Scientist: How does a small binder grip a helix where alanines and an isoleucine lie among charged glutamates and lysines? That is the problem posed by this site on the large ribosomal subunit protein bL9 from Candidatus Moranbacteria.

The target sequence is: MKIILLQNINSLGKAGDVKDVSEGYARNFLLPKKLAAVATEEAIRETEAKKSAEKAIENTQLEKLRQLAKKLKDHKIILKSRAKGKKLFGSITVKNIIAEMEKADLAVSEKSIIIKEAIKKTGEYEIKIVLAPGIETKIKLEVTGE

The starting 63-residue minibinder is: SSKKMIIKMLQNLIDKYEKLIKKLLKMLEKADPGDPKSKKIAKKIVKAAKILQKLNKIFIKMQ

This is the structural model for those sequences.
């Protein structure tokens, strides 16, 4: 029985793949749970519509990330932290940076911010932000004592 | 300026079509595959996706 997968299934394939499976597996598991559809012209059309829509949305989201990277490029944020001289009592965390960026109306995920070495002193730093593969930028961070 | 206003209108349209497509995809997922309603939903999705791609191209070109 030929079916079209409606979603990714690790042991079987990707959404949109046409597979030949046992009739029992299709009728008792794949079809009732809407994990697959019978490979009719209607099912193929629906799969192609879904693929086209997902690609259009993905391209829109990538362009939004490219615009965010432009906005972030060389943007300067200032963090005040407790210090004795130039030494901070603790290190600057990703959460501290995000909180400060939110004040500037810049929404960035924690996973996007790359801190290679702990920031334990006052001074100026460049922080790498990776929004997606091939979409990255740097912000400027000034850490001052309070 | 008129350019900044056009860009903002474009962004609003892009967001509107993105939401519409997501809603239509959810409706298609819940519909029975043989239902005539599913065929109409799939046609709307294709049309909306083409419009969204066109809007994106215009948006990129205006940067």
């Amino acid at each position: 029985m030929k079916i079209i997968l409606l979603q990714n299934i690790n042991s079987l394939g990707k959404a949109g793949d046409v597979k030949d499976v046992s009739e029992g597996y299709a009728r008792n598991f794949l079809l009732p749970k809407k994990l697959a559809a019978v490979a009719t012209e209607e099912a193929i059309r629906e799969t192609e519509a879904k693929k086209s829509a997902e690609k259009a949305i993905e391209n829109t989201q990538l362009e939004k990330l490219r615009q965010l990277a432009k906005k972030l490029k060389d943007h300067k944020i200032i963090l005040k932290s407790r210090a004795k001289g130039k030494k901070l009592f603790g290190s600057i965390t990703v959460k501290n940076i995000i909180a400060e960026m939110e004040k500037a109306d810049l929404a960035v995920s924690e996973k996007s911010i790359i801190i290679k070495e702990a920031i334990k002193k006052t001074g100026e730093y460049e922080i790498k932000i990776v929004l997606a593969p091939g979409i990255e930028t740097k912000i400027k961070l000034e850490v001052t004592g309070e | 300026s008129s350019k900044k206003m056009i860009i903002k209108m474009l962004q609003n349209l892009i967001d509107k079509y993105e939401k519409l497509i997501k809603k239509l995809l959810k409706m298609l997922e819940k519909a029975d595959p043989g239902d005539p309603k599913s065929k109409k939903i799939a046609k709307k999705i294709v049309k909306a996706a083409k419009i969204l791609q066109k809007l994106n191209k215009i948006f990129i070109k205006m940067q």

Colleague: It lays two helices against that surface. All structures here are computed rather than measured, as is every verdict on whether an edit strengthens, weakens or maintains binding. Each mutant alters the running best binder and is compared with it.

Scientist: What about Lys30 to Tyr, in the binder's first helix? The lysine has no steady contact with the target.

Colleague: The edit is predicted to be harmless, but brings no gain and is not kept. Tyrosine finds no lasting partner either, so the position probably contributes little.

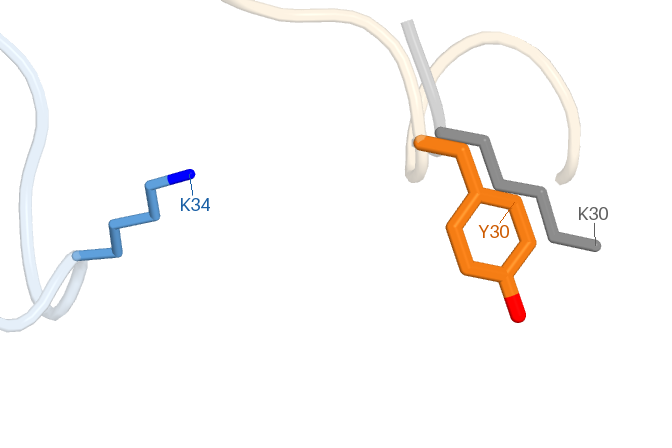
Lys30 to Tyr near target Lys34, with the old side chain gray, the new one orange and target residues blue. The close-ups each come from a single predicted structure, whose polar contacts are dashed; a bond that most other predictions lack is treated as absent in the text.

Scientist: And Pro33 to Leu, in the loop between the binder's helices? Proline only grazes target Glu42 and Glu46.

Colleague: Predicted binding is stronger, and this becomes the running best. Leucine rests against target Ala43 and Glu46, and the backbone of binder Gly34 gains a hydrogen bond to Glu46. A few contacts elsewhere disappear, but the longer nonpolar side chain seems to anchor the loop.

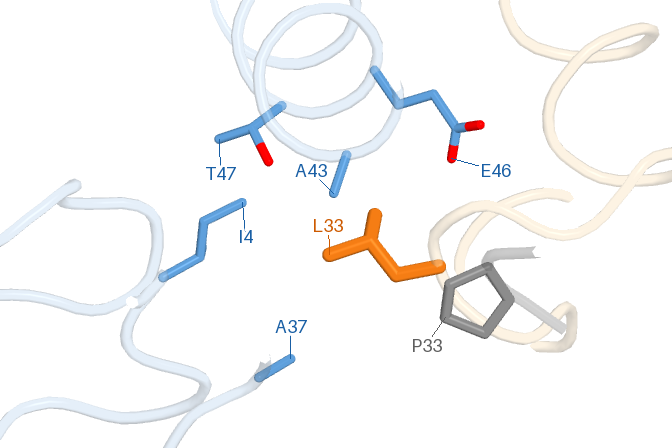
Pro33 to Leu beside target Ile4, Ala37, Ala43, Glu46 and Thr47.

Scientist: Leu25, in the first helix, lies against target Lys50 and Ala53. What does Leu25 to Arg do?

Colleague: The modelled interaction gets much weaker, and no reliable bound arrangement emerges. Arginine presumably brings too much length and charge to a nonpolar contact beside a lysine.

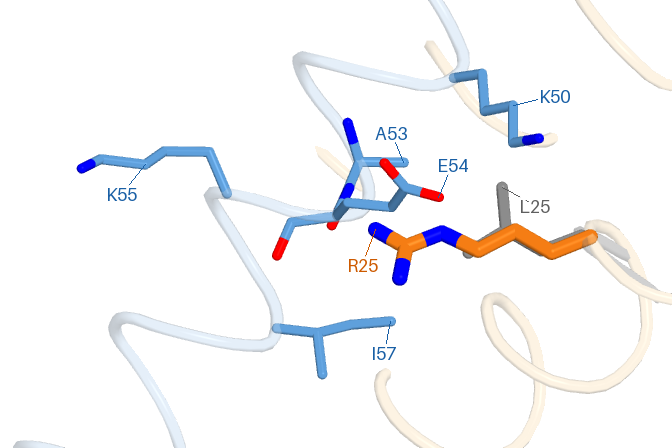
Leu25 to Arg, overlaid on the earlier pose, with target Lys50, Ala53, Glu54 and Ile57.

Scientist: Take Glu18 to Asp with Leu28 to Ile, both in the first helix. Glu18 touches target Thr60, hydrogen-bonds to Gln61 and forms a salt bridge with Lys64; Leu28 brushes target Glu46 and Lys50.

Colleague: Together they are predicted to be harmful. Asp18 only skims target Ile57 and Thr60, and Ile28 hardly meets Glu46. Aspartate keeps the charge but may be too short to reach the polar partners, though this mutant cannot separate the two edits.

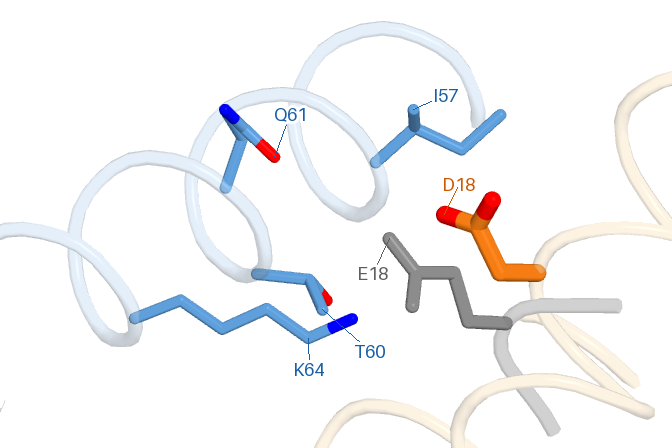
Glu18 to Asp facing target Ile57, Thr60, Gln61 and Lys64.

Scientist: How about Leu33 to Lys? The leucine sits on target Ala43 and Glu46.

Colleague: Predicted binding holds about level, so leucine stays. Lysine just grazes target Glu42, and the binder's Gly34 hydrogen bond moves there from Glu46. Binder Ile21 and Leu28 regain contacts, which may offset the losses.

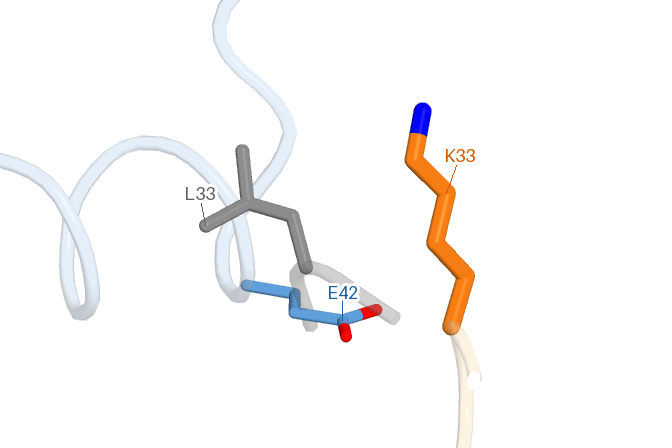
Leu33 to Lys near target Glu42, with the old binder overlaid on the new pose.

Scientist: What of Leu25 to Trp, at the contact with target Lys50 and Ala53?

Colleague: That is predicted to be very harmful, leaving no trustworthy pose. Tryptophan is hydrophobic but bulky, and taken with arginine it suggests there is little room for anything larger than leucine.

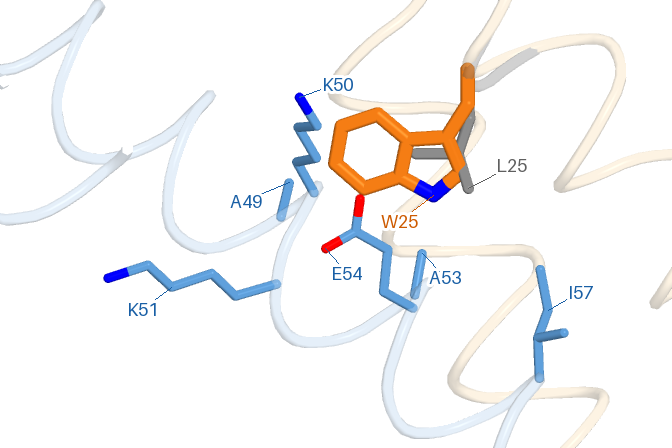
Leu25 to Trp, overlaid on the earlier pose, with target Ala49, Lys50, Ala53, Glu54 and Ile57.

Scientist: Ile21, in the first helix, leans on target Ile57. What follows from Ile21 to Gly?

Colleague: The modelled interaction hardly changes, and the edit is not adopted. Glycine makes only faint contact with Ile57, so the isoleucine's packing appears dispensable.

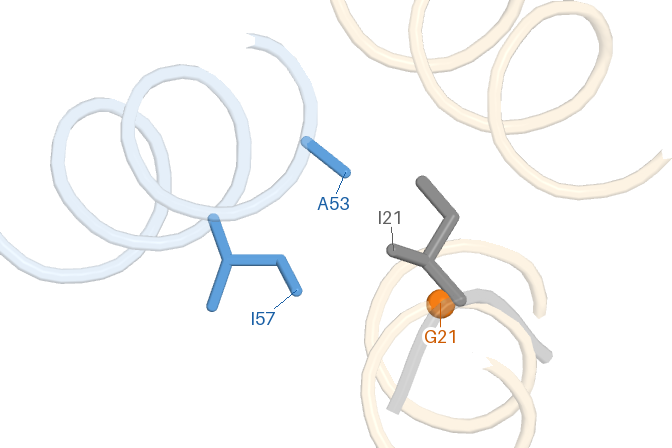
Ile21 to Gly opposite target Ala53 and Ile57.

Scientist: Consider Ser38 to Asp with Ala42 to Asn, in the binder's second helix. The serine hydrogen-bonds to target Glu46, and the alanine rests against it.

Colleague: The pair is predicted to be helpful and joins the running best. Asp38 has no steady target contact, while Asn42 still touches Glu46. Binder Leu28 now packs against target Glu46 and Lys50, and binder Ile14 against Thr60. A subtle reseating may explain the gain, but neither edit can be credited alone.

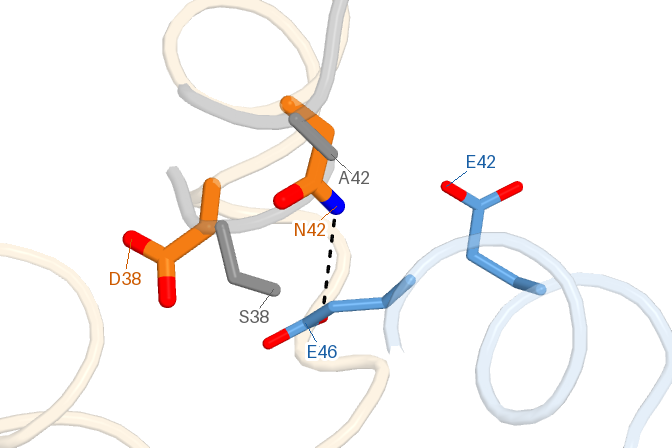
Ser38 to Asp and Ala42 to Asn beside target Glu42 and Glu46.

Scientist: And Glu18 to His? The glutamate now hydrogen-bonds to target Thr60 and Gln61 and pairs with Lys64.

Colleague: Predicted binding is far weaker, with no dependable placement of the binder. Histidine lacks the negative charge, and its ring probably cannot serve all three partners.

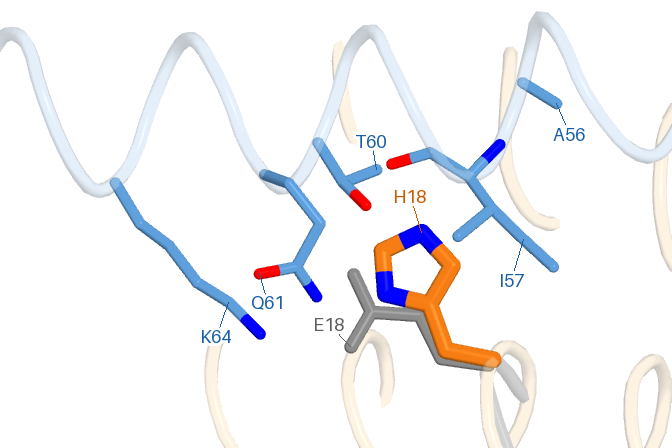
Glu18 to His, overlaid on the earlier pose, with target Ile57, Thr60, Gln61 and Lys64.

Scientist: What does Leu33 to Lys do in the present running best, where leucine touches target Ile4, Leu6, Ala43 and Glu46?

Colleague: Here the modelled interaction gets much weaker. Lysine forms a salt bridge with Glu46, but the nonpolar packing and the binder's Gly34 hydrogen bond are lost. Leucine has more hydrophobic partners than before, which probably explains why a once neutral edit is now costly.

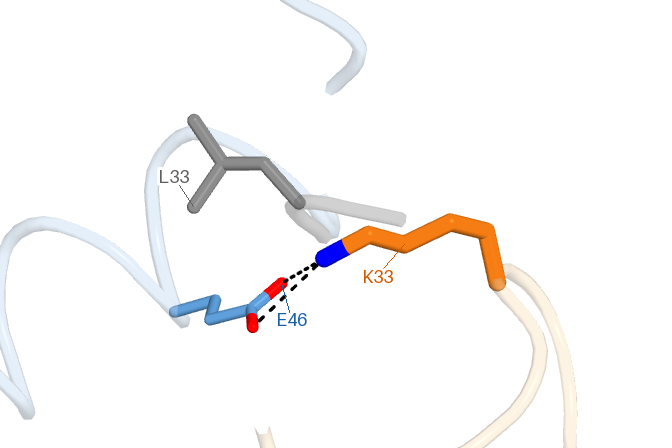
Leu33 to Lys with target Glu46, the old binder overlaid on the new pose.

Scientist: Next door, binder Gly34 hydrogen-bonds through its backbone to target Glu46. How does Gly34 to Ile fare?

Colleague: It is predicted to be severely harmful. Isoleucine makes no lasting contact, and binder Leu33 comes away from target Ile4, Ala43 and Glu46. The loop may need a backbone shape that glycine allows and a branched residue resists.

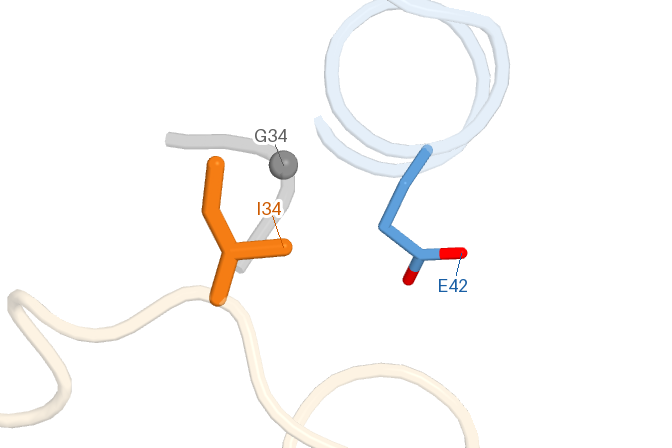
Gly34 to Ile near target Glu42, with the old binder overlaid on the new pose.

Scientist: What about Ile21 to Ala? The isoleucine currently contacts target Ala53 and Ile57.

Colleague: Predicted binding is essentially unchanged, and the running best stands. Alanine still reaches Ile57. As with glycine, side-chain bulk seems unnecessary here.

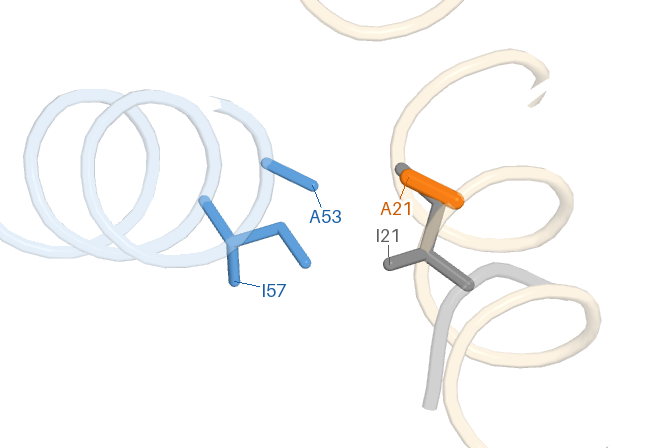
Ile21 to Ala opposite target Ala53 and Ile57.

Scientist: And Leu33 to Val, where leucine meets target Ile4, Leu6, Ala43 and Glu46?

Colleague: The modelled interaction gets far weaker, and the pose becomes uncertain. Being nonpolar is apparently not enough: valine is shorter and branches next to the backbone, so it may miss the patch that leucine reaches.

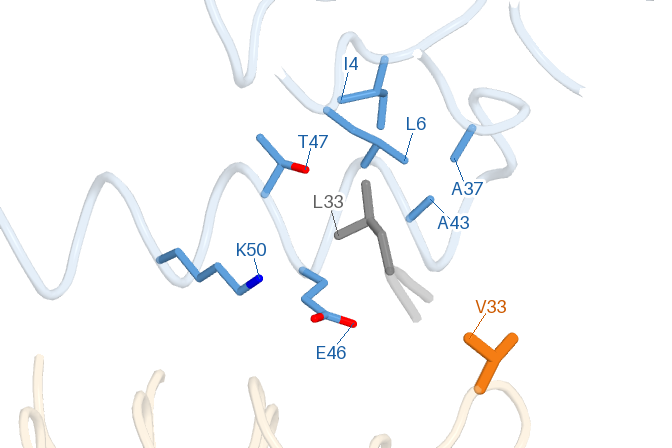
Leu33 to Val, overlaid on the earlier pose, with target Ile4, Leu6, Ala43 and Glu46.

Scientist: Suppose Glu18 to Pro comes with Ile45 to Leu. Glu18 bonds to target Thr60, Gln61 and Lys64, while Ile45, in the second helix, lies on target Ala49.

Colleague: Predicted binding is much weaker, and no convincing complex forms. Proline cannot make those polar bonds and tends to disrupt helices, so it is the likelier cause, but the effect of Leu45 alone is unknown.

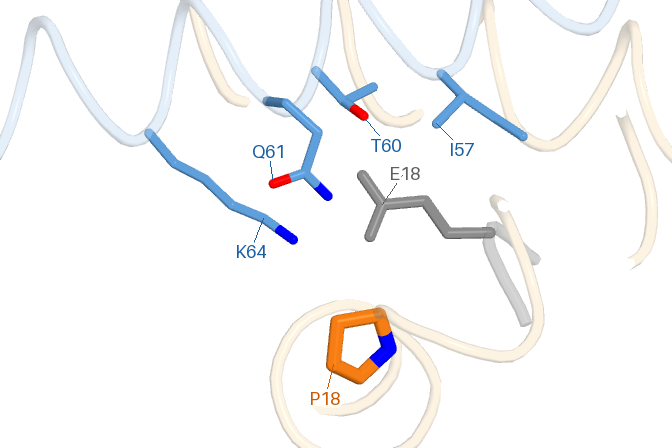
Glu18 to Pro, overlaid on the earlier pose, with target Ile57, Thr60, Gln61 and Lys64.

Scientist: Ile14, in the first helix, touches target Thr60. What happens with Ile14 to Glu?

Colleague: It is predicted to be harmless, with no advantage, and isoleucine stays. Glutamate also rests on Thr60, suggesting that this contact tolerates a charged side chain.

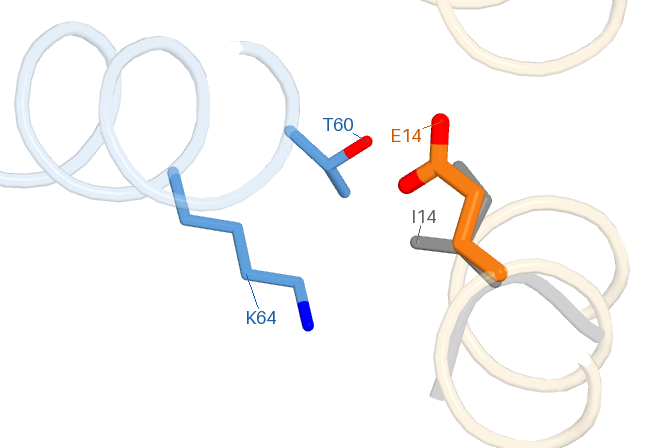
Ile14 to Glu beside target Thr60 and Lys64.

Scientist: And Ile14 to Trp, at that same contact with Thr60?

Colleague: The modelled interaction gets much weaker, with no credible docking. Since glutamate is accepted, the limit is probably size rather than polarity.

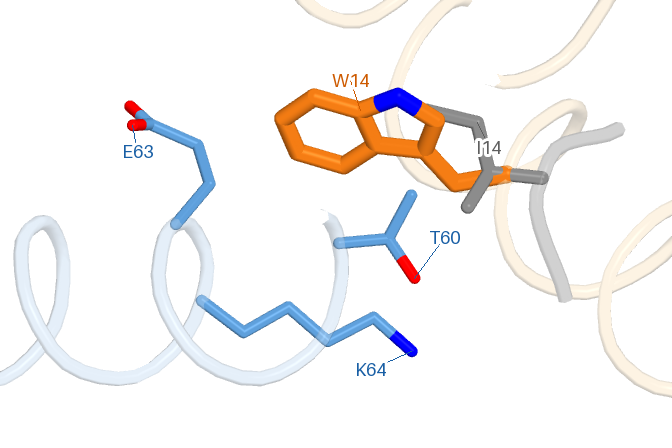
Ile14 to Trp beside target Thr60, Glu63 and Lys64.

Scientist: How about Glu18 to Ser, in place of the bonds to target Thr60, Gln61 and Lys64?

Colleague: That edit is predicted to be very harmful. Serine merely brushes target Ile57 and Thr60. All the replacements here fit the idea that the position needs both glutamate's reach and its charge.

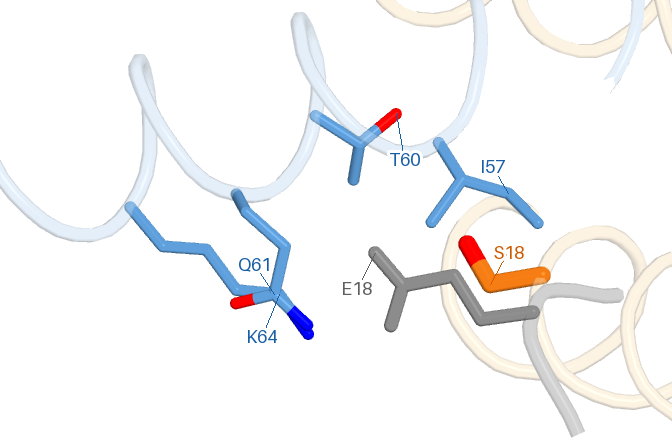
Glu18 to Ser facing target Ile57, Thr60, Gln61 and Lys64.

Scientist: Binder Ala49, in the second helix, sits against target Ala53. What does Ala49 to Val do?

Colleague: Predicted binding is stronger, and the edit is carried forward. Valine touches target Ser52 as well as Ala53, so its two extra methyl groups likely fill spare room between the helices.

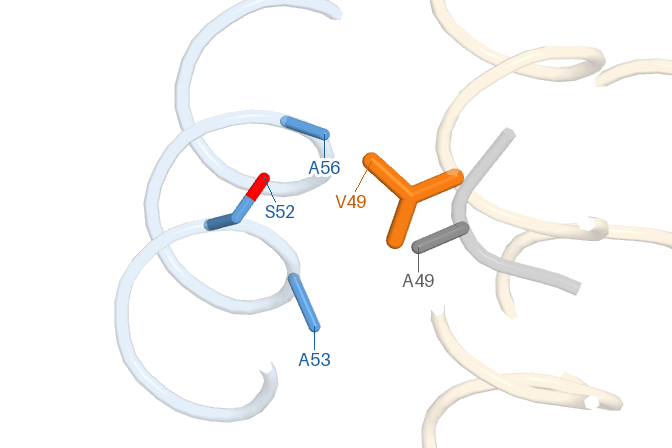
Ala49 to Val against target Ser52, Ala53 and Ala56.

Scientist: Which design is best overall?

Colleague: The one combining Pro33 to Leu, Ser38 to Asp, Ala42 to Asn and Ala49 to Val. Its predicted binding is far stronger than the starting binder's, and its interface is modelled with confidence.

Its sequence is: SSKKMIIKMLQNLIDKYEKLIKKLLKMLEKADLGDPKDKKINKKIVKAVKILQKLNKIFIKMQ

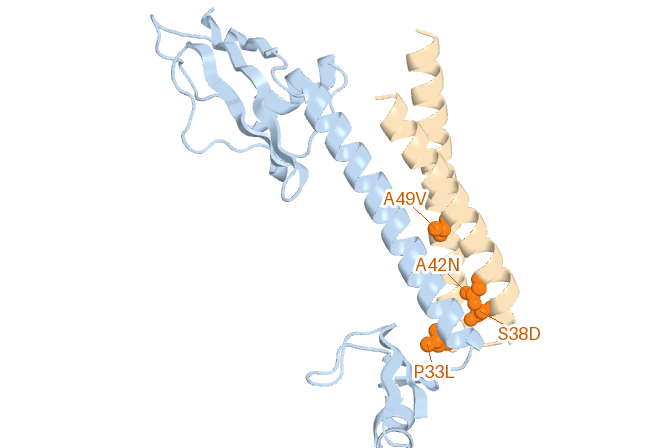
The final complex, with the target pale blue, the binder pale orange and the changed side chains as orange spheres.

Scientist: So what does this target want from a binder?

Colleague: The predictions favor closely fitted nonpolar side chains along its helix, with a polar anchor toward each end. On the binder, that means Leu25 against target Lys50 and Ala53, Val49 against Ser52 and Ala53, and Leu33 reaching Ile4 and Ala43. The anchors are binder Glu18, engaging target Thr60, Gln61 and Lys64, and the binder's Gly34 backbone, bonding to Glu46. Asp38 and Asn42 are supported only as a pair, and Asp38 ends up near the like charge of target Glu46.

Binder position 21 tolerates small residues, 14 accepts glutamate and 30 accepts tyrosine. The predictions argue against tryptophan at 14 or 25, arginine at 25, isoleucine at 34, trading away Glu18, or putting valine or lysine at 33 once leucine is seated on its hydrophobic patch.